Side-chain changes in a minibinder against a bacteriocin immunity protein

The target was the bacteriocin immunity protein from Lactiplantibacillus.

Target sequence: MDEEAEYFFQLIDQAYAENLENQPSGYKKCLLKAATDLCNGKSVIKVATDIYLTCQKDCIVPMGLPPKNRMLHGFIHDKLKSLSQKELRNLNIGHGLIATHFTFGPFL

Starting binder sequence: GPDEGLSPLRREVKSVLENGELDEKDFDFEFDEEGEDSLIAAIIKFGKKNRKNISFMIKNFKFLFEDDEEMYQAFASALLQN

Here is the predicted structure of the unmutated complex.
């Protein structure tokens, strides 16, 4: 397992150990599944996406989370933002295939 | 025992890997970088599958695009088209 995956696993581990009684019961299950998926070789970005979108579905509010959970979500946030910026740079290079997925130019 | 010194998470992960007891239901969404799906496409599919309105999608996903007006407009336009 690479260094980033090990670091991400440690963030999940520390977050799981905090008091999460005020969160939806599915949140701890989400963290457990995410950690298990990392051990089974699922990529950091896919697992980060899984956690983030599950939280949006279940209405988990990151600002109400204990410190280690906030660190975990900070990592997830930064990872997803870095990926979206890479996708933007690829689109701006002007690939025809990418243009069919996103319409460029003024929309509003 | 063999579980001594393991954190709660590590104990449960070990149990799941050994016994296969975790819920078989996958996360509600996936993206495939090699299949030309993108994070943005996965987010749009999530919103459609879970019937989230445009206001929710912008509020919760704007952080991905707030540094780039063109990308933000493309995201908003994609939401309106779907």
């Amino acid at each position: 397992m690479d260094e980033e995956a090990e670091y991400f696993f440690q963030l999940i581990d520390q977050a799981y150990a905090e008091n999460l009684e005020n969160q939806p019961s599915g949140y701890k299950k989400c963290l457990l599944k995410a950690a298990t998926d990392l051990c089974n070789g699922k990529s950091v970005i896919k697992v980060a996406t899984d956690i983030y979108l599950t939280c949006q579905k279940d209405c988990i509010v990151p600002m109400g989370l204990p410190p280690k959970n906030r660190m975990l979500h900070g990592f997830i946030h930064d990872k997803l933002k870095s990926l979206s910026q890479k996708e933007l740079r690829n689109l701006n290079i002007g690939h025809g295939l990418i243009a069919t997925h996103f319409t460029f130019g003024p929309f509003l | 025992g063999p579980d001594e010194g393991l954190s709660p998470l590590r104990r449960e992960v070990k149990s799941v890997l050994e016994n296969g007891e975790l819920d078989e239901k996958d996360f509600d969404f996936e993206f495939d970088e090699e299949g030309e799906d993108s994070l943005i496409a996965a987010i749009i599919k999530f919103g459609k599958k879970n019937r989230k309105n445009i206001s929710f999608m912008i509020k919760n996903f704007k952080f991905l695009f707030e540094d780039d007006e063109e990308m933000y407009q493309a995201f908003a336009s994609a939401l309106l088209q779907n």

All structures and binding outcomes described here were computed, not measured.

The first trial made F27M and F65D in the starting binder, which served as the initial parent. The variant was predicted to bind less strongly, and it could not be placed reliably on the target. Binder loop residue F27 had rested against target C30, K33, D50 and T54, whereas F65 only grazed target S84. Losing the F27 ring was a plausible cause, though the changes were not separated.

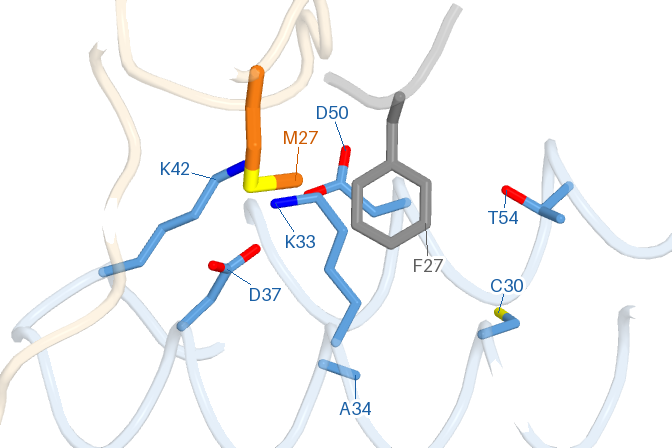
F27M overlaid on the parent's pose, with the old side chain gray, the new one orange and target residues, including C30, K33, D50 and T54, blue. In every panel, a dashed line is a polar contact in that particular model; the description keeps to bonds found in a majority of the models.

Trial 2 combined E36Q, S38R and D67A, and in prediction looked like a large step backward. No dependable complex emerged. Alanine could keep neither the salt bridge from binder D67 to target K81 nor its hydrogen bond to target Q85. All three changes also made the binder's net charge more positive.

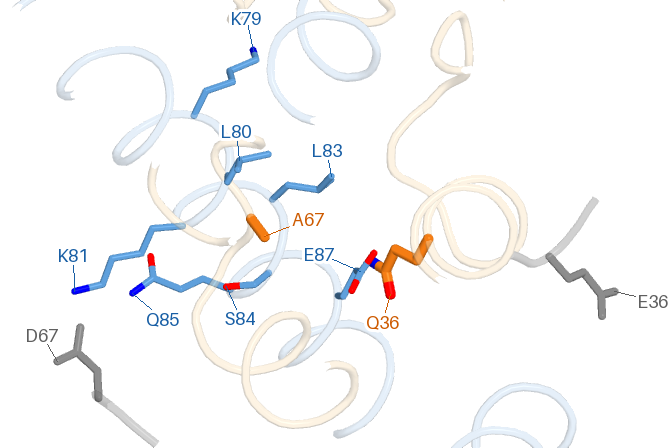
D67A and E36Q on the parent's pose, with target K81, S84, Q85 and E87.

The L9R and N60L variant of trial 3 was dropped, with far worse predicted binding and an uncertain placement. L9, in the binder's first helix, had nestled among target I12, D13, Y16, L32 and A35, a mostly nonpolar patch probably ill suited to arginine. Binder N60 had touched target Y52 and Q56, so its replacement may also have mattered.

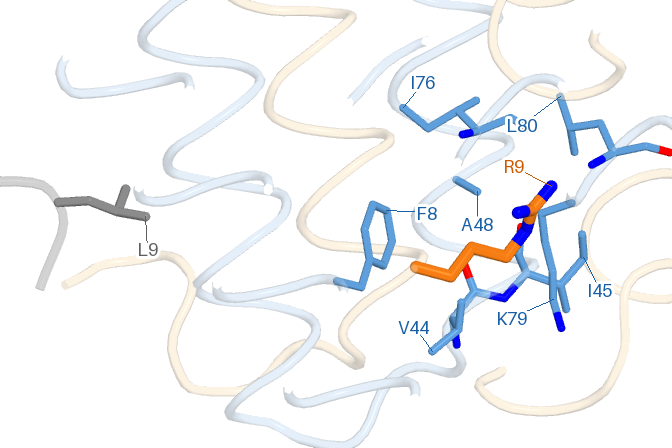
L9R on the parent's pose, with target F8, V44, I45 and L80.

In trial 4, F29Y strengthened predicted binding, and the variant became the parent. The binder's loop phenylalanine had lain against target T49 and L53, but the pose shifted and the tyrosine held no consistent contact. These contacts did not explain the gain.

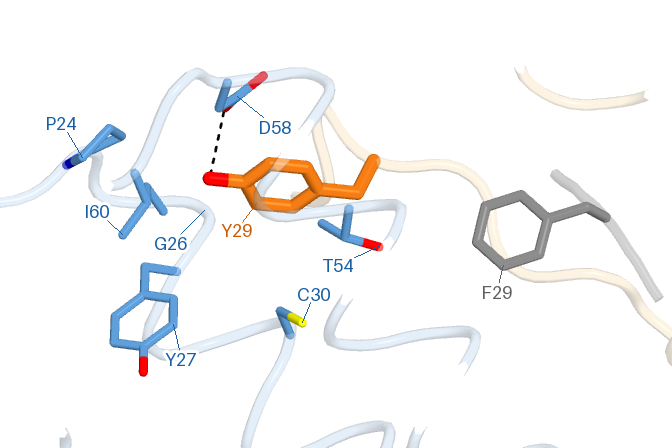
F29Y with the old binder laid onto the new pose, showing target Y27, C30 and T54.

Trial 5 introduced E30V, S38F and L39R, and the variant was predicted to bind far less strongly, with no settled pose. Of the three binder residues, only L39 in helix 2 had been well engaged, against target T49, L80, L83 and S84. Burying a charge there was probably costly.

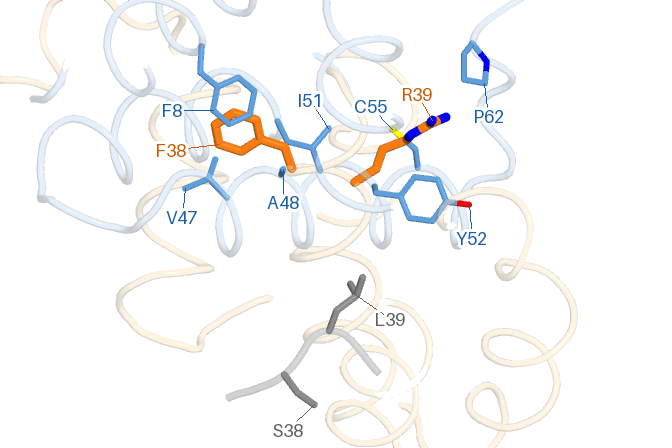
L39R and S38F on the parent's pose, with target A48, I51 and Y52.

Trial 6 paired A42Y with F61S, which looked like a large improvement in the model and gave the next parent. In binder helix 2, alanine had scarcely reached target L53, while tyrosine covered both T49 and L53. In helix 3, serine traded the phenylalanine's packing against target Y52, L53 and Q56 for a hydrogen bond to Y52. Binder I43 now met target Y52, and binder D26 formed a salt bridge with target K33, although binder N60 lost its backbone hydrogen bond to Y52. Moving bulk between the helices may have improved the fit, but neither change could be credited alone.

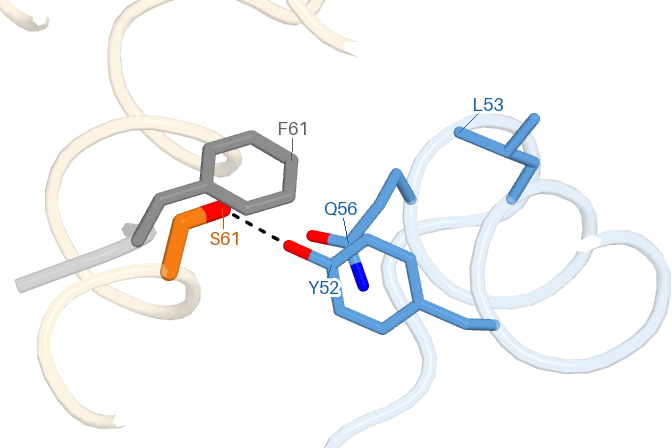
F61S with target Y52, L53 and Q56.

The D37E and S61D variant of trial 7 was discarded, as its computed binding was far worse. Its position on the target was unresolved. Binder D37 had only brushed target E87, so the likelier problem was a charge replacing the neutral serine that bonded to target Y52.

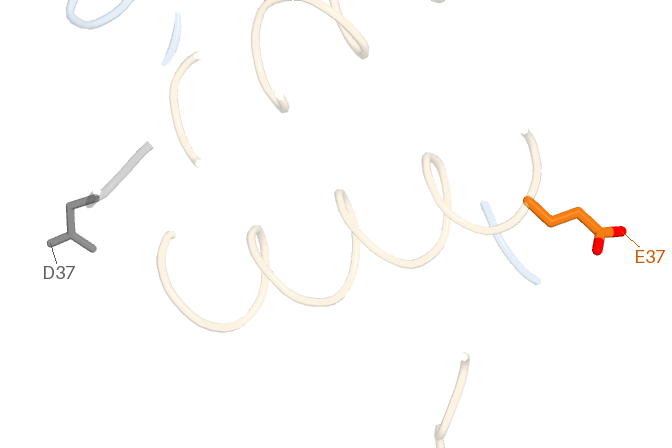
D37E on the parent's pose, with no target residue near enough to draw.

In trial 8, L9F with M57Y weakened predicted binding. Both rings kept the earlier contacts, with binder position 9 also reaching target F9, and position 57 in helix 3 reaching target L53. However, binder R10 switched its salt bridge from target D13 to E6, and binder D26 lost its bridge to target K33. The added bulk may have disturbed the wider fit.

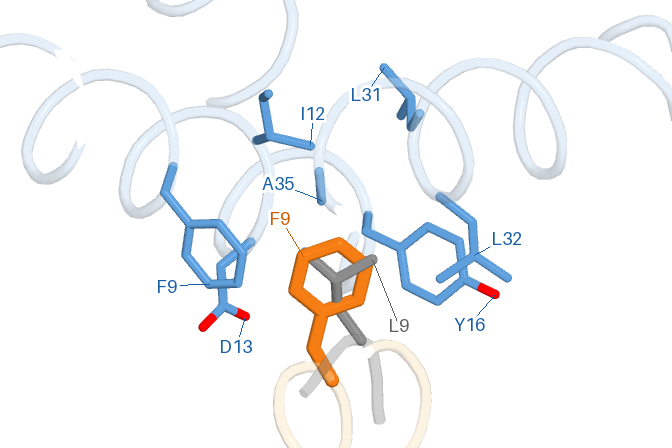
L9F with target I12, D13, Y16, L32 and A35.

Trial 9 tested L9R, S38Y and S61V, and the variant was expected to bind much less strongly. It had no reliable pose. Arginine again replaced the binder's well-packed leucine, and the other changes removed serines that had hydrogen-bonded to target E87 and Y52. Any of these could have contributed.

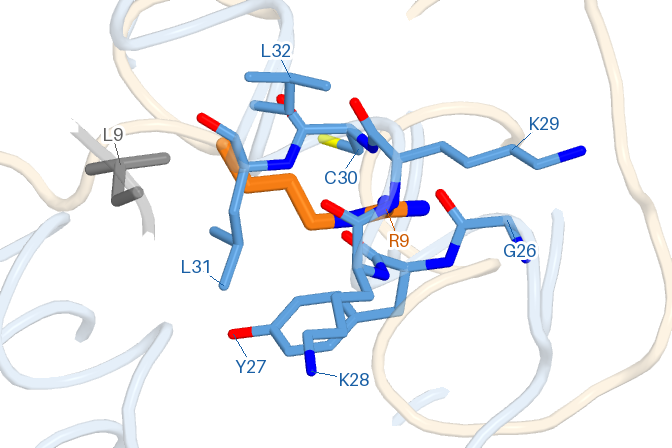
L9R on the parent's pose, with target K28, K29, L31 and L32.

Trial 10, E36H with F63I, looked like a major setback in prediction and left the complex ill defined. Binder E36 had made no lasting contact, but F63 in helix 3 had leaned on target Y52, H77, L80 and K81. A shorter, branched isoleucine probably could not span that surface.

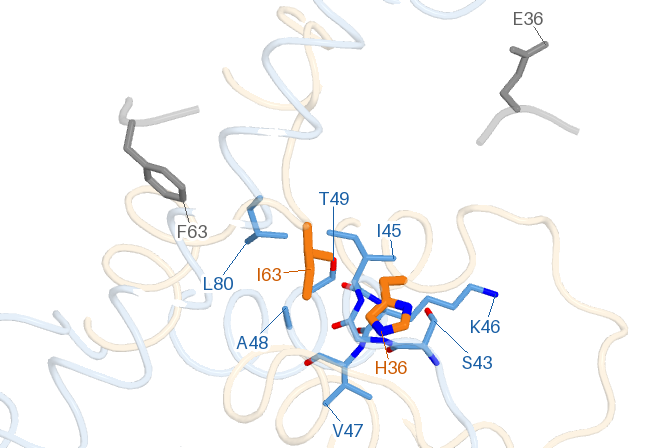
F63I and E36H on the parent's pose, with target I45, T49 and L80.

The R10Q, I43L and S61A variant of trial 11 was kept as the new parent, with better predicted binding. Binder Q10 still touched target F9 but gave up the salt bridge to D13. Binder L43 stayed against target Y52, which A61 now only skimmed. Meanwhile binder Y29 gained packing against target K46 and T49 and a hydrogen bond to the K46 backbone. Better seating of that loop may have outweighed the lost polar bonds.

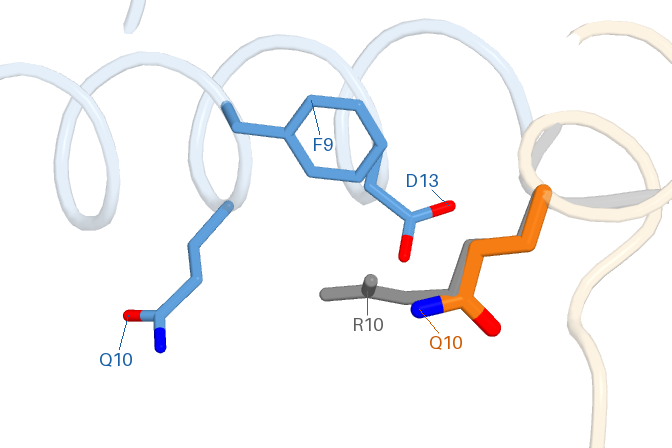
R10Q with target F9, Q10 and D13.

In trial 12, E33D with D68T greatly weakened modelled binding. The shorter aspartate in the binder loop no longer reached target I45, and position 68 exchanged a faint contact with target N92 for one with L88. Binder V16 and E24 also parted from target T36 and K29, respectively. These modest differences did not readily explain so large a loss.

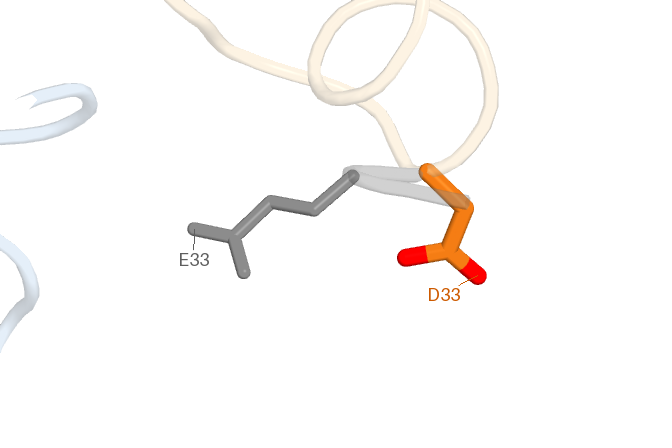
E33D with the old binder laid onto the new pose and no target residue within drawing range.

Trial 13 made the single change E12V, and the variant was predicted to bind far less strongly, without a convincing pose. In binder helix 1, glutamate had lain along target Y16 and L32 and hydrogen-bonded to Y16. Valine lacks that reach and polar tip and is less favorable in helices, all plausible reasons for the loss.

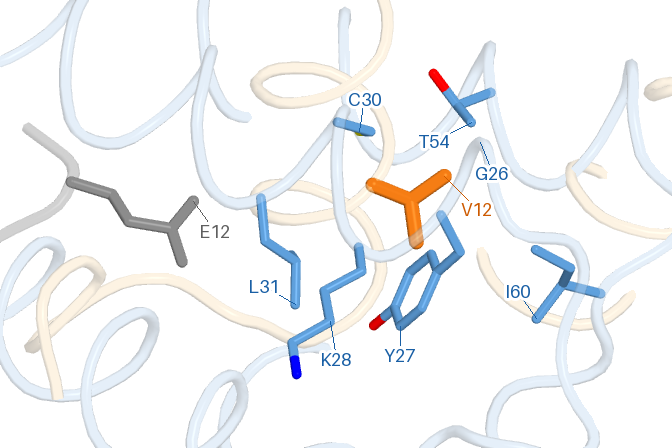
E12V on the parent's pose, with target Y27, C30 and L31.

Trial 14, P8S with Y29F, looked like a step backward in the model. Binder position 8 remained marginal to target Y16. Without its hydroxyl, binder residue 29 lost hydrogen bonds to target D50 and the K46 backbone, and of its packing partners kept only target L53. The hydroxyl appeared to anchor the loop.

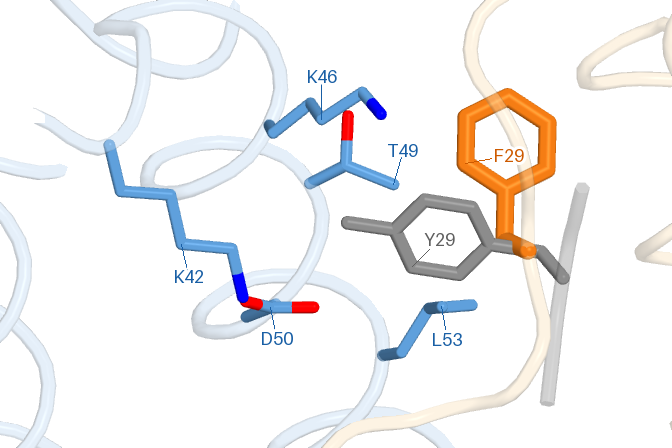
Y29F with target K46, T49, D50 and L53.

The Y29F and A78V variant of trial 15 was set aside, with worse predicted binding. V78, in binder helix 4, reached target T103. Binder F29 lay against target D50, L53 and T54 and bonded to K46 through its own backbone, but the hydroxyl's bonds were gone, as was the bridge from binder D26 to target K33. This again suggested a preference for tyrosine.

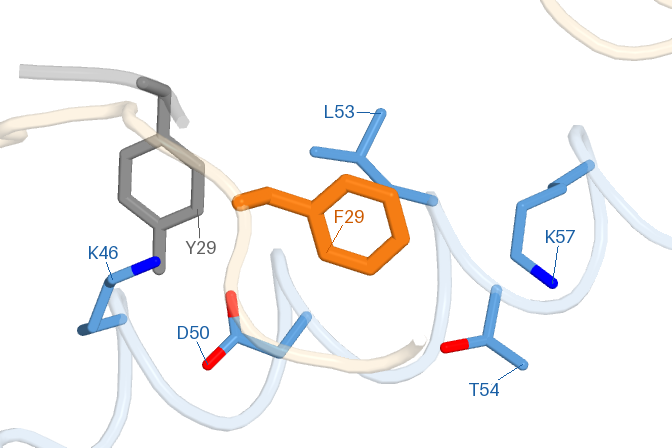
Y29F with the old binder laid onto the new pose, showing target K46, D50, L53 and T54.

In trial 16, D26Y with N53D sharply weakened predicted binding, and the pose moved. Binder position 26 exchanged its salt bridge with target K33 for packing against K29. In binder helix 3, N53 had hydrogen-bonded to the backbone of target Q56 and K57, whereas aspartate formed a salt bridge with K57.

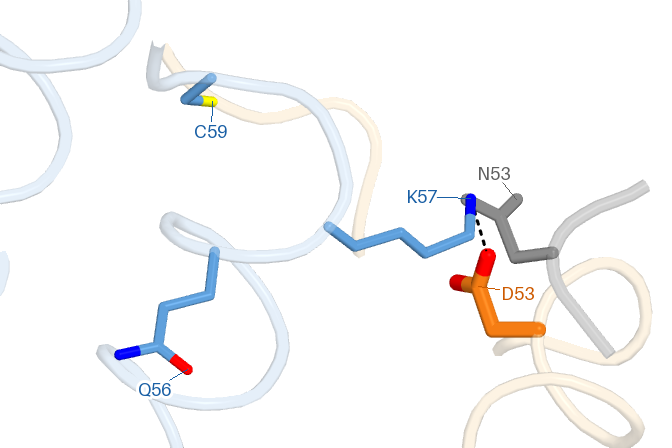
N53D with target Q56, K57 and C59.

Trial 17 tested N53D alone, and the variant was predicted to bind far less strongly than the parent, with no trustworthy placement. Asparagine can donate hydrogen bonds to backbone carbonyls and charged aspartate cannot, which probably explained why this change was damaging by itself.

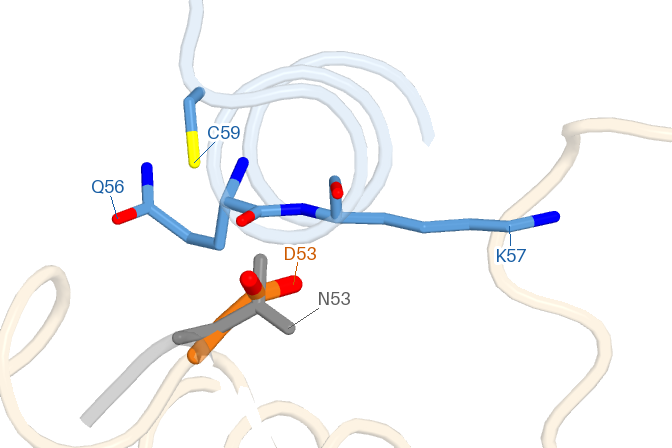
N53D on the parent's pose, with target Q56, K57 and C59.

Trial 18 combined E24D, F27D and F63W, and computationally looked like a large step backward. Binder W63 kept the contacts with target Y52, H77 and L80 and added K81. Neither aspartate held on to the target, however, whereas binder E24 had met target K29 and K33, and binder F27 had covered target D50 and L53. The loop changes seemed the likelier cause.

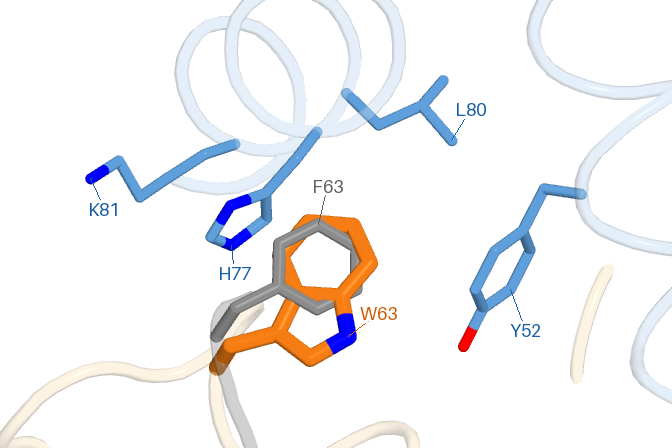
F63W with target Y52, H77, L80 and K81.

The best design was that of trial 11, predicted to bind far better than the start and differing from it by R10Q, F29Y, A42Y, I43L and F61A.

Final binder sequence: GPDEGLSPLQREVKSVLENGELDEKDFDYEFDEEGEDSLIAYLIKFGKKNRKNISFMIKNAKFLFEDDEEMYQAFASALLQN

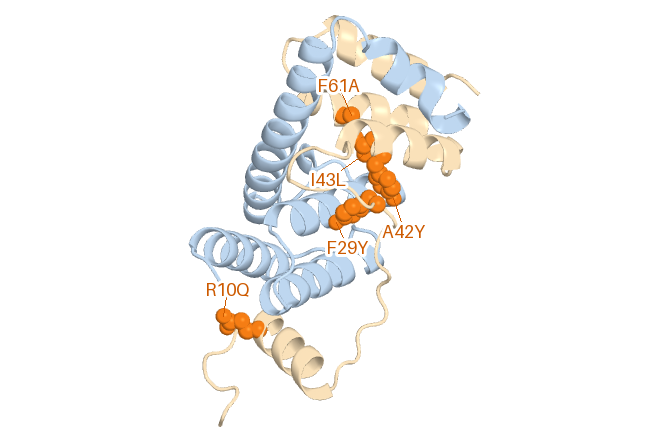
The final complex, with the target pale blue, the binder pale orange and side chains that differ from the start as orange spheres.

Against this target, the predictions favored nonpolar binder side chains on several patches: L9 by target I12, Y16 and L32, F27 by target L53, L39 by target L80 and L83, and an aromatic residue 63 by target Y52 and H77. Around target Y52 and L53, they favored tyrosine at binder position 42 together with a small, neutral residue at 61. These preferences were inferred from combined changes.

Single changes supported three hydrogen-bonding binder residues: E12 facing target Y16, Y29 facing target K46 and D50 in the final complex, and N53 facing the backbone of target Q56 and K57. The predictions argued against removing those polar groups and, less directly, against charges at binder positions 9, 27, 39 and 61 or extra bulk at 9 and 57 together.